# Side chains at a minibinder interface with a Crp/Fnr family regulator

The target was a Crp/Fnr family transcriptional regulator from Pseudomonadota.

Target sequence: MLLPTQNLSDEKRKLLKLYSALSEQDKLSLLAFAEFLLQRSVPDAEENKPTQLPEPKPIPRPEGESVVGAIKRLSESYHMLERSALLTETSSLMTAHVMHGRSAAEVIDELEALFKRHYEELVSTLREQ

Starting minibinder: MKKSKKDEEEEEKKMELLIQYFQQILKLLLEGKLDKKEFNHDLKRFKKKAKKLSKKSPKLRKIGKKMEKLLKKMFKEFGKN

In silico complex, binder last:
């Protein structure tokens, strides 16, 4: 007979039973919600861990960078931003690049400003809570 | 031979449709939601629609080709495999 984990509280056992009875789709939904809750409740007590947001990762802009390469780089630098928050504006800038023949450098300048602006807005929003 | 304002309005409507198709795929790529099979299917549909929309418009044809090239480049960087 396998012993259950001896450190589980009654609530942990209940959670495991509920999880096991869920469909595969609902299991995924429960895990996603739990991850969301963890992100909301990050404790302030951890040393060297930002209480709100990490700083953007400093990645140098290469010479002759493509628009697609820049989006990949900026997504890595601003990894704390949700992709959905930038989706409409990024797609609009890429559309303008294709439609109007704007140089990659000009579009990349605007992409950098876009990511920076969203980061600053997010920081500002969290400060006002 | 009367390709006047009605023809320009039709071209603008076709351009708007082309942009909508392009942006639908682009947004899925930016979100990392397309694998290779899904992308190839969506790209094939985009190419067919772009060809139909651009039949009498060199402007639309040029833009559609640029869009196609950009989507392929995006998939290489953001595609789910």
């Amino acid at each position: 007979m396998l012993l259950p984990t001896q450190n589980l509280s009654d609530e942990k056992r209940k959670l495991l039973k509920l999880y096991s009875a869920l469909s595969e789709q609902d299991k995924l939904s429960l895990l996603a919600f739990a991850e969301f809750l963890l992100q909301r409740s990050v404790p302030d007590a951890e040393e060297n861990k930002p209480t709100q947001l990490p700083e953007p990762k400093p990645i140098p802009r290469p010479e002759g960078e493509s628009v697609v390469g820049a989006i990949k780089r900026l997504s890595e630098s601003y990894h704390m931003l949700e992709r959905s928050a930038l989706l409409t504006e990024t797609s609009s800038l890429m559309t303008a690049h294709v439609m109007h023949g704007r140089s990659a450098a000009e579009v990349i300048d605007e992409l950098e400003a876009l990511f920076k602006r969203h980061y600053e807005e997010l920081v500002s929003t969290l400060r006002e809570q | 031979m009367k390709k006047s304002k009605k023809d320009e309005e039709e071209e603008e409507k076709k351009m708007e449709l082309l942009i909508q198709y392009f942006q639908q795929i682009l947004k899925l790529l930016l979100e990392g939601k397309l694998d290779k099979k899904e992308f190839n299917h969506d790209l094939k549909r985009f190419k067919k629609k772009a060809k139909k929309l651009s039949k009498k418009s060199p402007k639309l044809r040029k833009i559609g080709k640029k869009m196609e090239k950009l989507l392929k480049k995006m998939f290489k960087e953001f595609g789910k495999n």

All structures and outcomes here were predicted by computation, and none was measured experimentally.

## Step 1

The binder received methionine in place of Leu26 and phenylalanine in place of Leu30 in helix 1, and tyrosine in place of Phe78 in helix 3. On the target, Leu26 had touched Ser91 and Met94, Leu30 had met Arg83, Leu87 and Thr90, and Phe78 had rested against Ile71 and Lys72.

Predicted binding was far worse than that of the starting design, which remained the working design. No reliable pose emerged, although the bulkier groups may have crowded their sites.

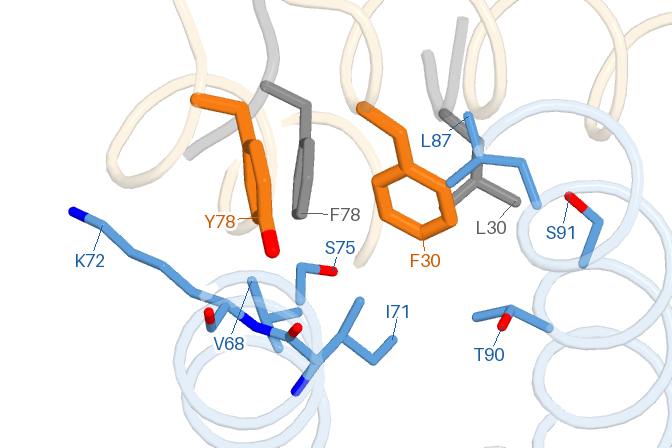
Phenylalanine in place of Leu30 and tyrosine in place of Phe78 near target Leu87, Thr90, Ile71 and Lys72, with old side chains gray, new ones orange and target residues blue. Only one of the repeated predictions is pictured each time, with dashes for its possible hydrogen bonds; the text follows the consensus of the predictions, so the two can differ.

## Step 2

This step put leucine in place of both Ile19 and Gln23, and isoleucine in place of Glu77. Ile19 had touched target Thr95 and Met99, Gln23 had hydrogen-bonded to Thr95, and Glu77 had formed a salt bridge with Lys72.

Modelled binding dropped sharply, and the binder could not be placed with confidence. Hydrocarbon side chains cannot make either polar interaction, which may have contributed.

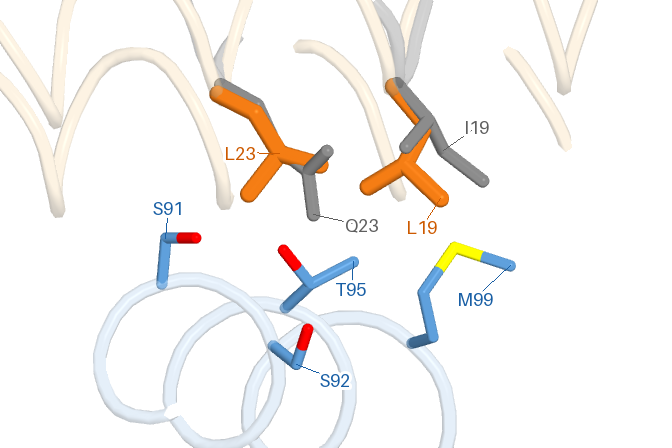
Leucine in place of Gln23 and Ile19, overlaid on the earlier pose near target Thr95 and Met99.

## Step 3

The mutations were glutamate in place of Lys27, lysine in place of Leu70 and glutamine in place of Met74. Lys27 had lain against target Leu87 and Ser91, Leu70 against Met94 and Val98, and Met74 against Val68 and Met94.

Binding came out much weaker in the prediction, with no dependable pose. Burying charged or polar groups against valine and methionine was a plausible cost.

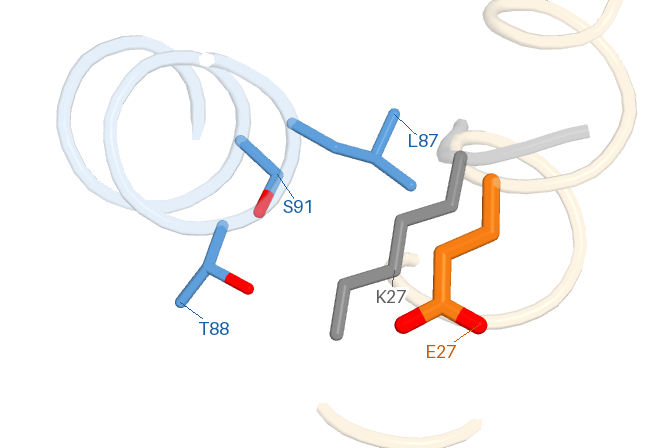
Glutamate in place of Lys27, overlaid on the earlier pose near target Leu87 and Ser91.

## Step 4

The binder took tryptophan in place of Lys27, aspartate in place of Lys66 and phenylalanine in place of Met67. Lys27 had contacted target Leu87 and Ser91, while the other two had only grazed the target around Val98.

This variant was expected to bind far less tightly. Its position was uncertain, leaving open whether the rigid rings or the charge reversal mattered more.

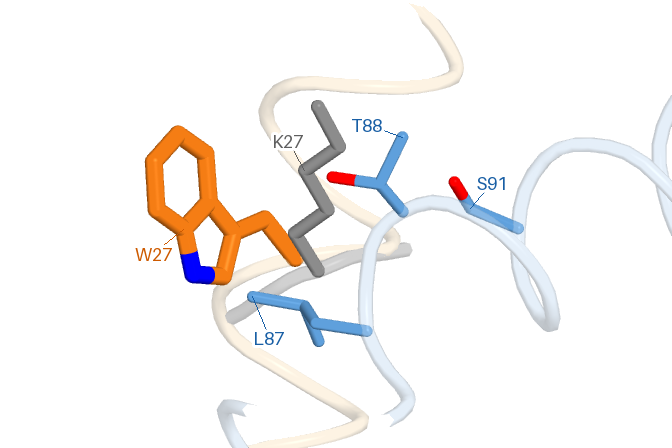
Tryptophan in place of Lys27, overlaid on the earlier pose near target Leu87, Thr88 and Ser91.

## Step 5

Helix 3 received serine in place of Ile63, methionine in place of Leu70 and alanine in place of Phe78. The old residues had touched, respectively, target Met99, Met94 with Val98, and Ile71 with Lys72.

The computed outcome was strongly negative for binding, and the pose shifted. Binder Ser63 and Met70 kept their partners and Met67 reached target Met99, but Ala78 made no steady contact. Losing the ring's packing was a likely contributor.

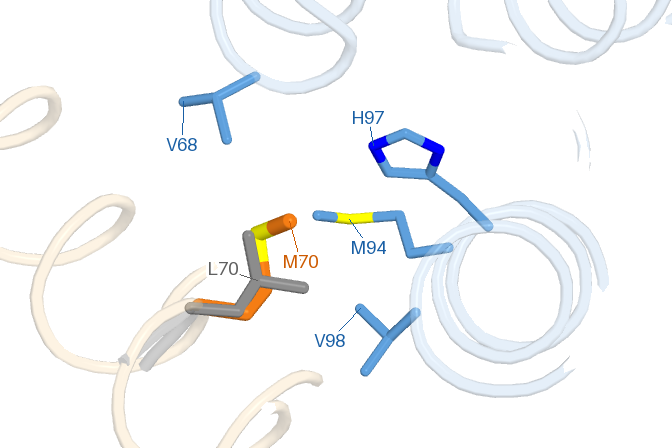
Methionine in place of Leu70 near target Met94 and Val98, with the old binder overlaid on the new pose.

## Step 6

Next came histidine in place of Gln23, asparagine in place of Leu30 and phenylalanine in place of Leu70. Gln23 had bonded to target Thr95, Leu30 had covered Leu87 and Thr90 with a backbone hydrogen bond to Arg83, and Leu70 had met Met94 and Val98.

Predicted binding was far worse than the working design's. In a shifted pose, both hydrogen bonds survived and Phe70 additionally reached target Val67, Val68 and His97, but Asn30 lost Thr90. The broader contact may have reflected crowding more than fit.

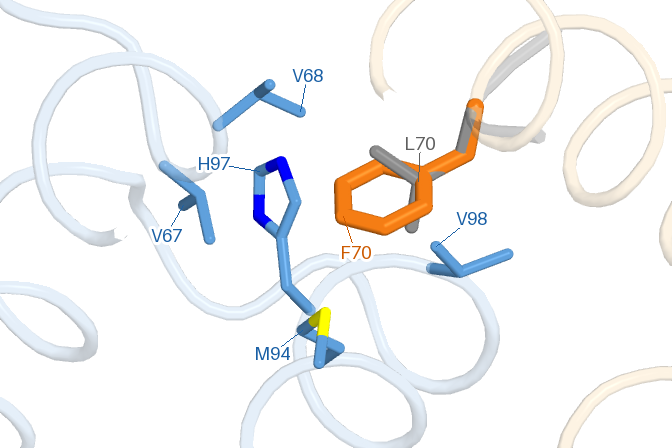
Phenylalanine in place of Leu70 among target Val67, Val68, Met94, His97 and Val98.

## Step 7

This step used histidine in place of Phe22, threonine in place of Leu26 and leucine in place of Phe78. Phe22 had leaned on target Thr95, Leu26 on Ser91 and Met94, and Phe78 on Ile71 and Lys72.

Binding fell steeply in the model, and no trustworthy pose remained. Each mutation reduced hydrophobic surface, so the losses may have accumulated.

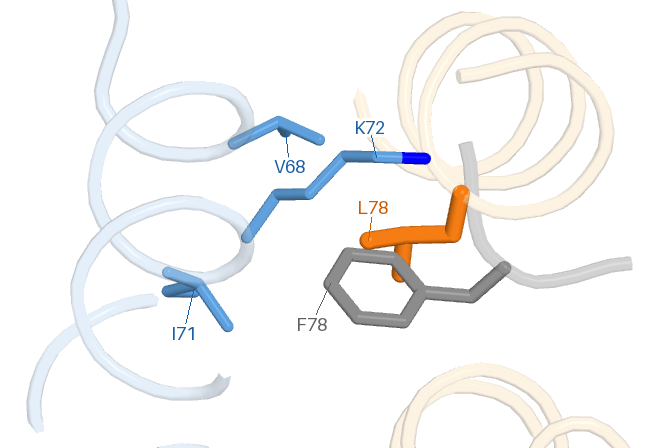
Leucine in place of Phe78 near target Val68, Ile71 and Lys72.

## Step 8

The binder carried serine in place of Leu26, glutamine in place of Met74 and lysine in place of Glu77. Leu26 and Met74 had both touched target Met94, and Glu77 had paired with Lys72.

Computed binding came out much weaker, without a settled pose. As in step 3, glutamine at 74 put a polar amide toward target Val68 and Met94, making it a suspect, though an unproven one.

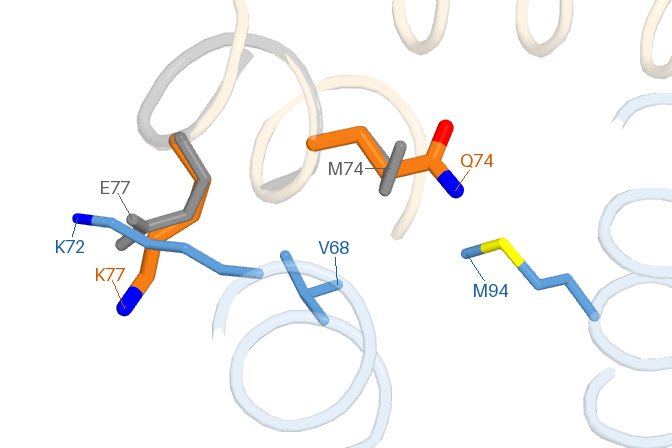
Glutamine in place of Met74 and lysine in place of Glu77, overlaid on the earlier pose near target Val68, Lys72 and Met94.

## Step 9

The mutations were lysine in place of Glu9, glutamate in place of Gln23 and aspartate in place of Glu77. Glu9 had made no steady target contact, whereas Gln23 had bonded to target Thr95 and Glu77 to Lys72.

The variant was predicted to bind far less tightly. Both interactions persisted and Glu23 added target Ser91, so the contacts did not explain the loss.

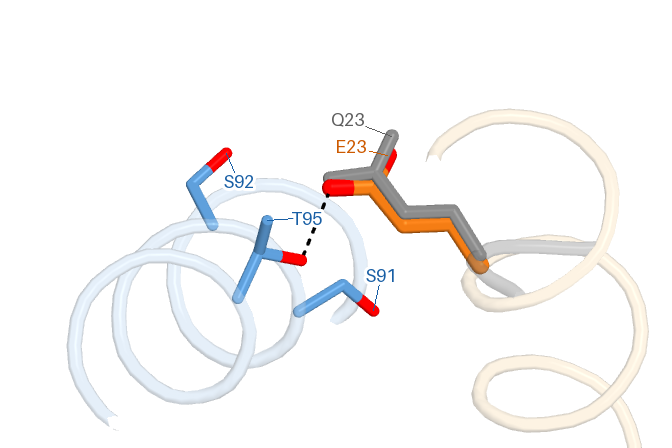
Glutamate in place of Gln23 near target Ser91, Ser92 and Thr95.

## Step 10

Helix 1 received leucine in place of Met15, glutamate in place of Gln23 and alanine in place of Leu26. The old residues had met, respectively, target Met99, Thr95, and Ser91 with Met94.

The computed effect on binding was strongly negative. Leu15 and Glu23 kept their partners, but Ala26 lost contact, while binder Phe22 gained target Met94 and binder Leu70 lost Val98. Glutamate at 23, shared with step 9, may have been costly to partly bury.

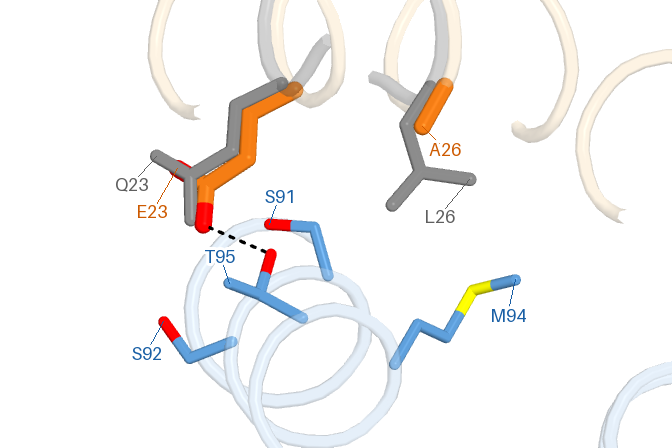
Glutamate in place of Gln23 and alanine in place of Leu26 near target Ser91, Met94 and Thr95.

## Step 11

This step placed methionine in place of both Leu26 and Lys73, and aspartate in place of Glu31. Leu26 had touched target Ser91 and Met94, Lys73 had touched Val68, and Glu31 had touched Leu87.

Predicted binding was worse than the working design's. The new residues kept those partners, while binder Lys27 gained target Thr88 and binder Leu70 lost Val98. These small changes offered no clear explanation.

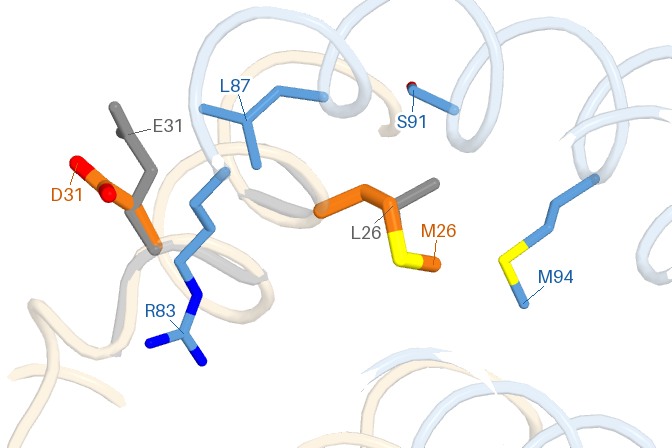
Methionine in place of Leu26 and aspartate in place of Glu31 near target Leu87, Ser91 and Met94, with the old binder overlaid on the new pose.

## Step 12

The binder took methionine in place of Leu70, glutamate in place of Lys73 and isoleucine in place of Lys80. Leu70 had lain against target Met94 and Val98, and Lys73 against Val68. Lys80, in a loop, had made no steady contact.

Modelled binding rose, and all three mutations entered the working design. Met70 and Glu73 kept the old contacts, Glu73 added a hydrogen bond to target Ser66, and Ile80 stayed clear. The new bond may have helped, as may removing positive charge near target Lys72. Met70 had also appeared in step 5, so it was no guarantee of a gain.

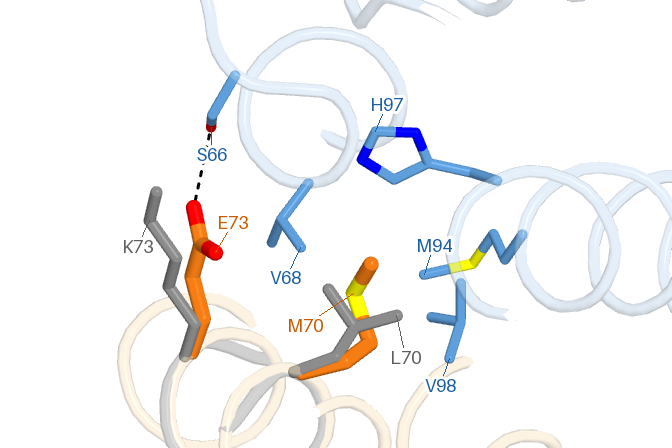
Methionine in place of Leu70 and glutamate in place of Lys73 near target Ser66, Val68, Met94 and Val98, with the old binder overlaid on the new pose.

## Step 13

Next came tyrosine in place of Phe22, arginine in place of Gln23 and aspartate in place of Glu73. The first two had contacted target Thr95, and Glu73 had engaged Ser66 and Val68.

Binding came out weaker than the working design's in the prediction. Tyr22 stayed on target Thr95, and Arg23 traded its Thr95 hydrogen bond for bonds to Ser91 and the Thr88 backbone. Asp73 lost Ser66 and only brushed Val68, suggesting it was too short, and binder Glu77 lost its packing against Lys72.

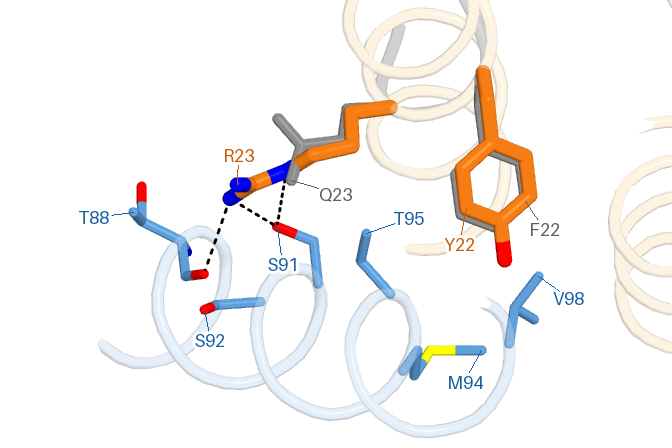
Arginine in place of Gln23 and tyrosine in place of Phe22 near target Thr88, Ser91, Ser92 and Thr95.

## Step 14

Helix 3 received glycine in place of Glu73, arginine in place of Lys76 and histidine in place of Phe78. Glu73 had engaged target Ser66 and Val68, Lys76 had no steady partner, and Phe78 had met Ile71 and Lys72.

This binder was expected to bind less tightly. His78 kept its predecessor's partners and Arg76 stayed clear, but Gly73 scarcely reached target Val68. The missing side chain, glycine's weak helix preference and the more polar ring could each have contributed.

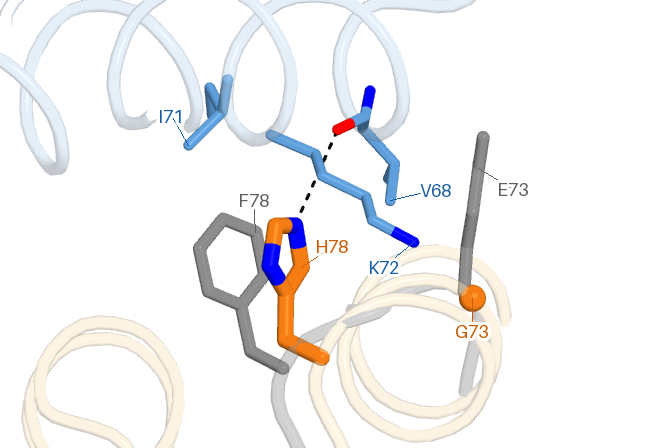
Histidine in place of Phe78 and glycine in place of Glu73 near target Val68, Ile71 and Lys72, with the old binder overlaid on the new pose.

## Step 15

The mutations were phenylalanine in place of Leu26, isoleucine in place of Leu30 and leucine in place of Glu77. Leu26 had touched target Ser91 and Met94, Leu30 had met Arg83, Leu87 and Thr90, and Glu77 had met Val68 and Lys72.

The computed outcome was strongly negative for binding, with no credible pose. All the new residues were hydrophobic, suggesting that hydrophobicity could not substitute for shape.

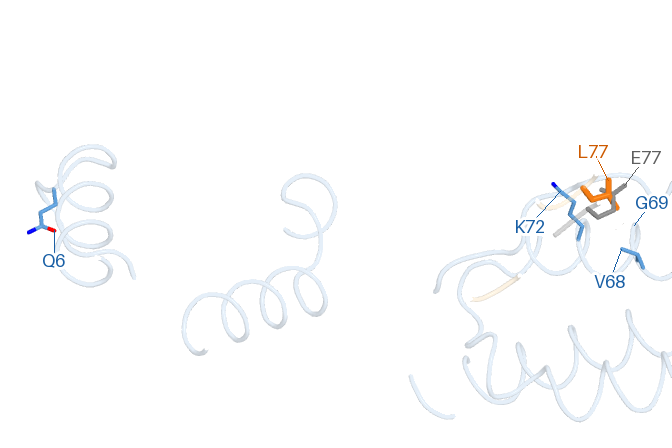
Leucine in place of Glu77 near target Val68, Gly69 and Lys72.

## Step 16

The binder carried valine in place of Ile19, alanine in place of Leu28 and lysine in place of Arg45, the last in helix 2. Only Ile19 had steadily touched the target, at Thr95 and Met99.

Predicted binding was better than the working design's, and all three mutations were carried forward. Val19 kept only target Met99, which binder Met67 now contacted instead of Ile63. Ala28 and Lys45 stayed clear, and Glu73 lost its bond to target Ser66, so that bond was evidently dispensable. The smaller valine may have let the helices settle differently, but the contacts did not establish a cause.

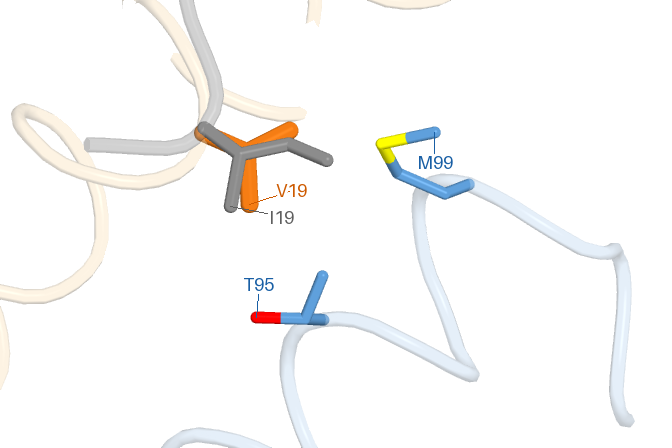
Valine in place of Ile19 near target Thr95 and Met99.

## Step 17

This step put glycine in place of Leu26, methionine in place of Glu31 and lysine in place of Glu77. Leu26 had touched target Ser91 and Met94, Glu31 had touched Leu87, and Glu77 had formed the Lys72 salt bridge.

Modelled binding held about steady, and the working design was kept. Gly26 lost contact, but Met31 spread over target Arg83, Ser84 and Leu87, and Lys77 met Val68, Gly69 and Lys72, making a backbone hydrogen bond with the last. Binder Ile63 regained target Met99 and Met70 gained Val68 and His97, while Phe22 lost Thr95. New packing may have offset the losses, since neither Leu26 nor the salt bridge proved indispensable here.

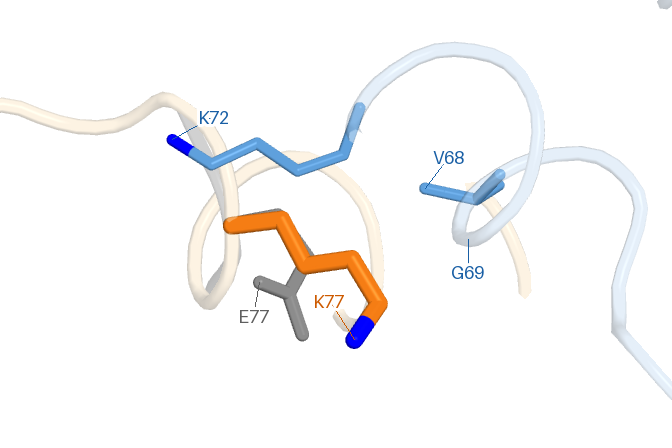
Lysine in place of Glu77 near target Val68, Gly69 and Lys72.

## The resulting design

The best design came from step 16, with a confidently modelled interface and better predicted binding than the start. It carried Val19, Ala28, Lys45, Met70, Glu73 and Ile80.

Final sequence: MKKSKKDEEEEEKKMELLVQYFQQILKALLEGKLDKKEFNHDLKKFKKKAKKLSKKSPKLRKIGKKMEKMLKEMFKEFGIN

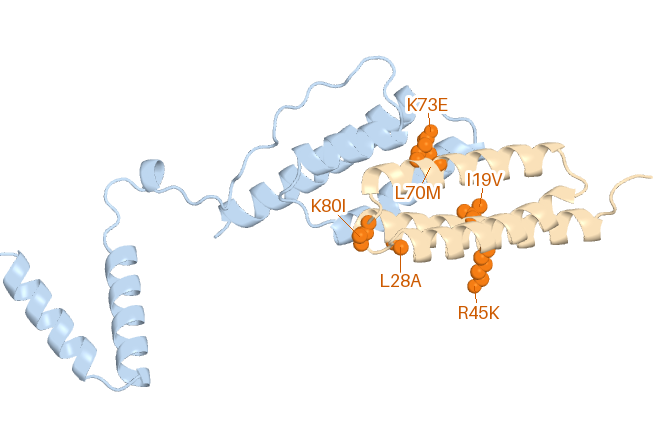
The final complex, with the target pale blue, the binder pale orange and side chains that differ from the start as orange spheres.

## What this target wants from a binder

The predictions favored hydrophobic side chains on binder helices 1 and 3, lying against the target's helices. Met15, Val19 and Met67 gathered around target Met99, and Phe22 rested on Thr95. Leu30 covered target Leu87 and Thr90, Met70 and Met74 covered Val67, Val68, Met94 and Val98, and Phe78 met Ile71 and Lys72.

Among the binder's polar residues, the predictions favored neutral Gln23 for bonding to target Thr95, Lys27 along Leu87 and Ser91, and glutamate at 73 beside Val68. Leu26 and Glu77 were reasonable defaults, although one combination replaced both without a predicted loss.

The predictions argued against charge at 23, lysine or phenylalanine at 70, a polar amide at 74, very short side chains at 73, and replacing Leu30 or Phe78. Because every step combined mutations, these preferences remained inferences about groups of changes.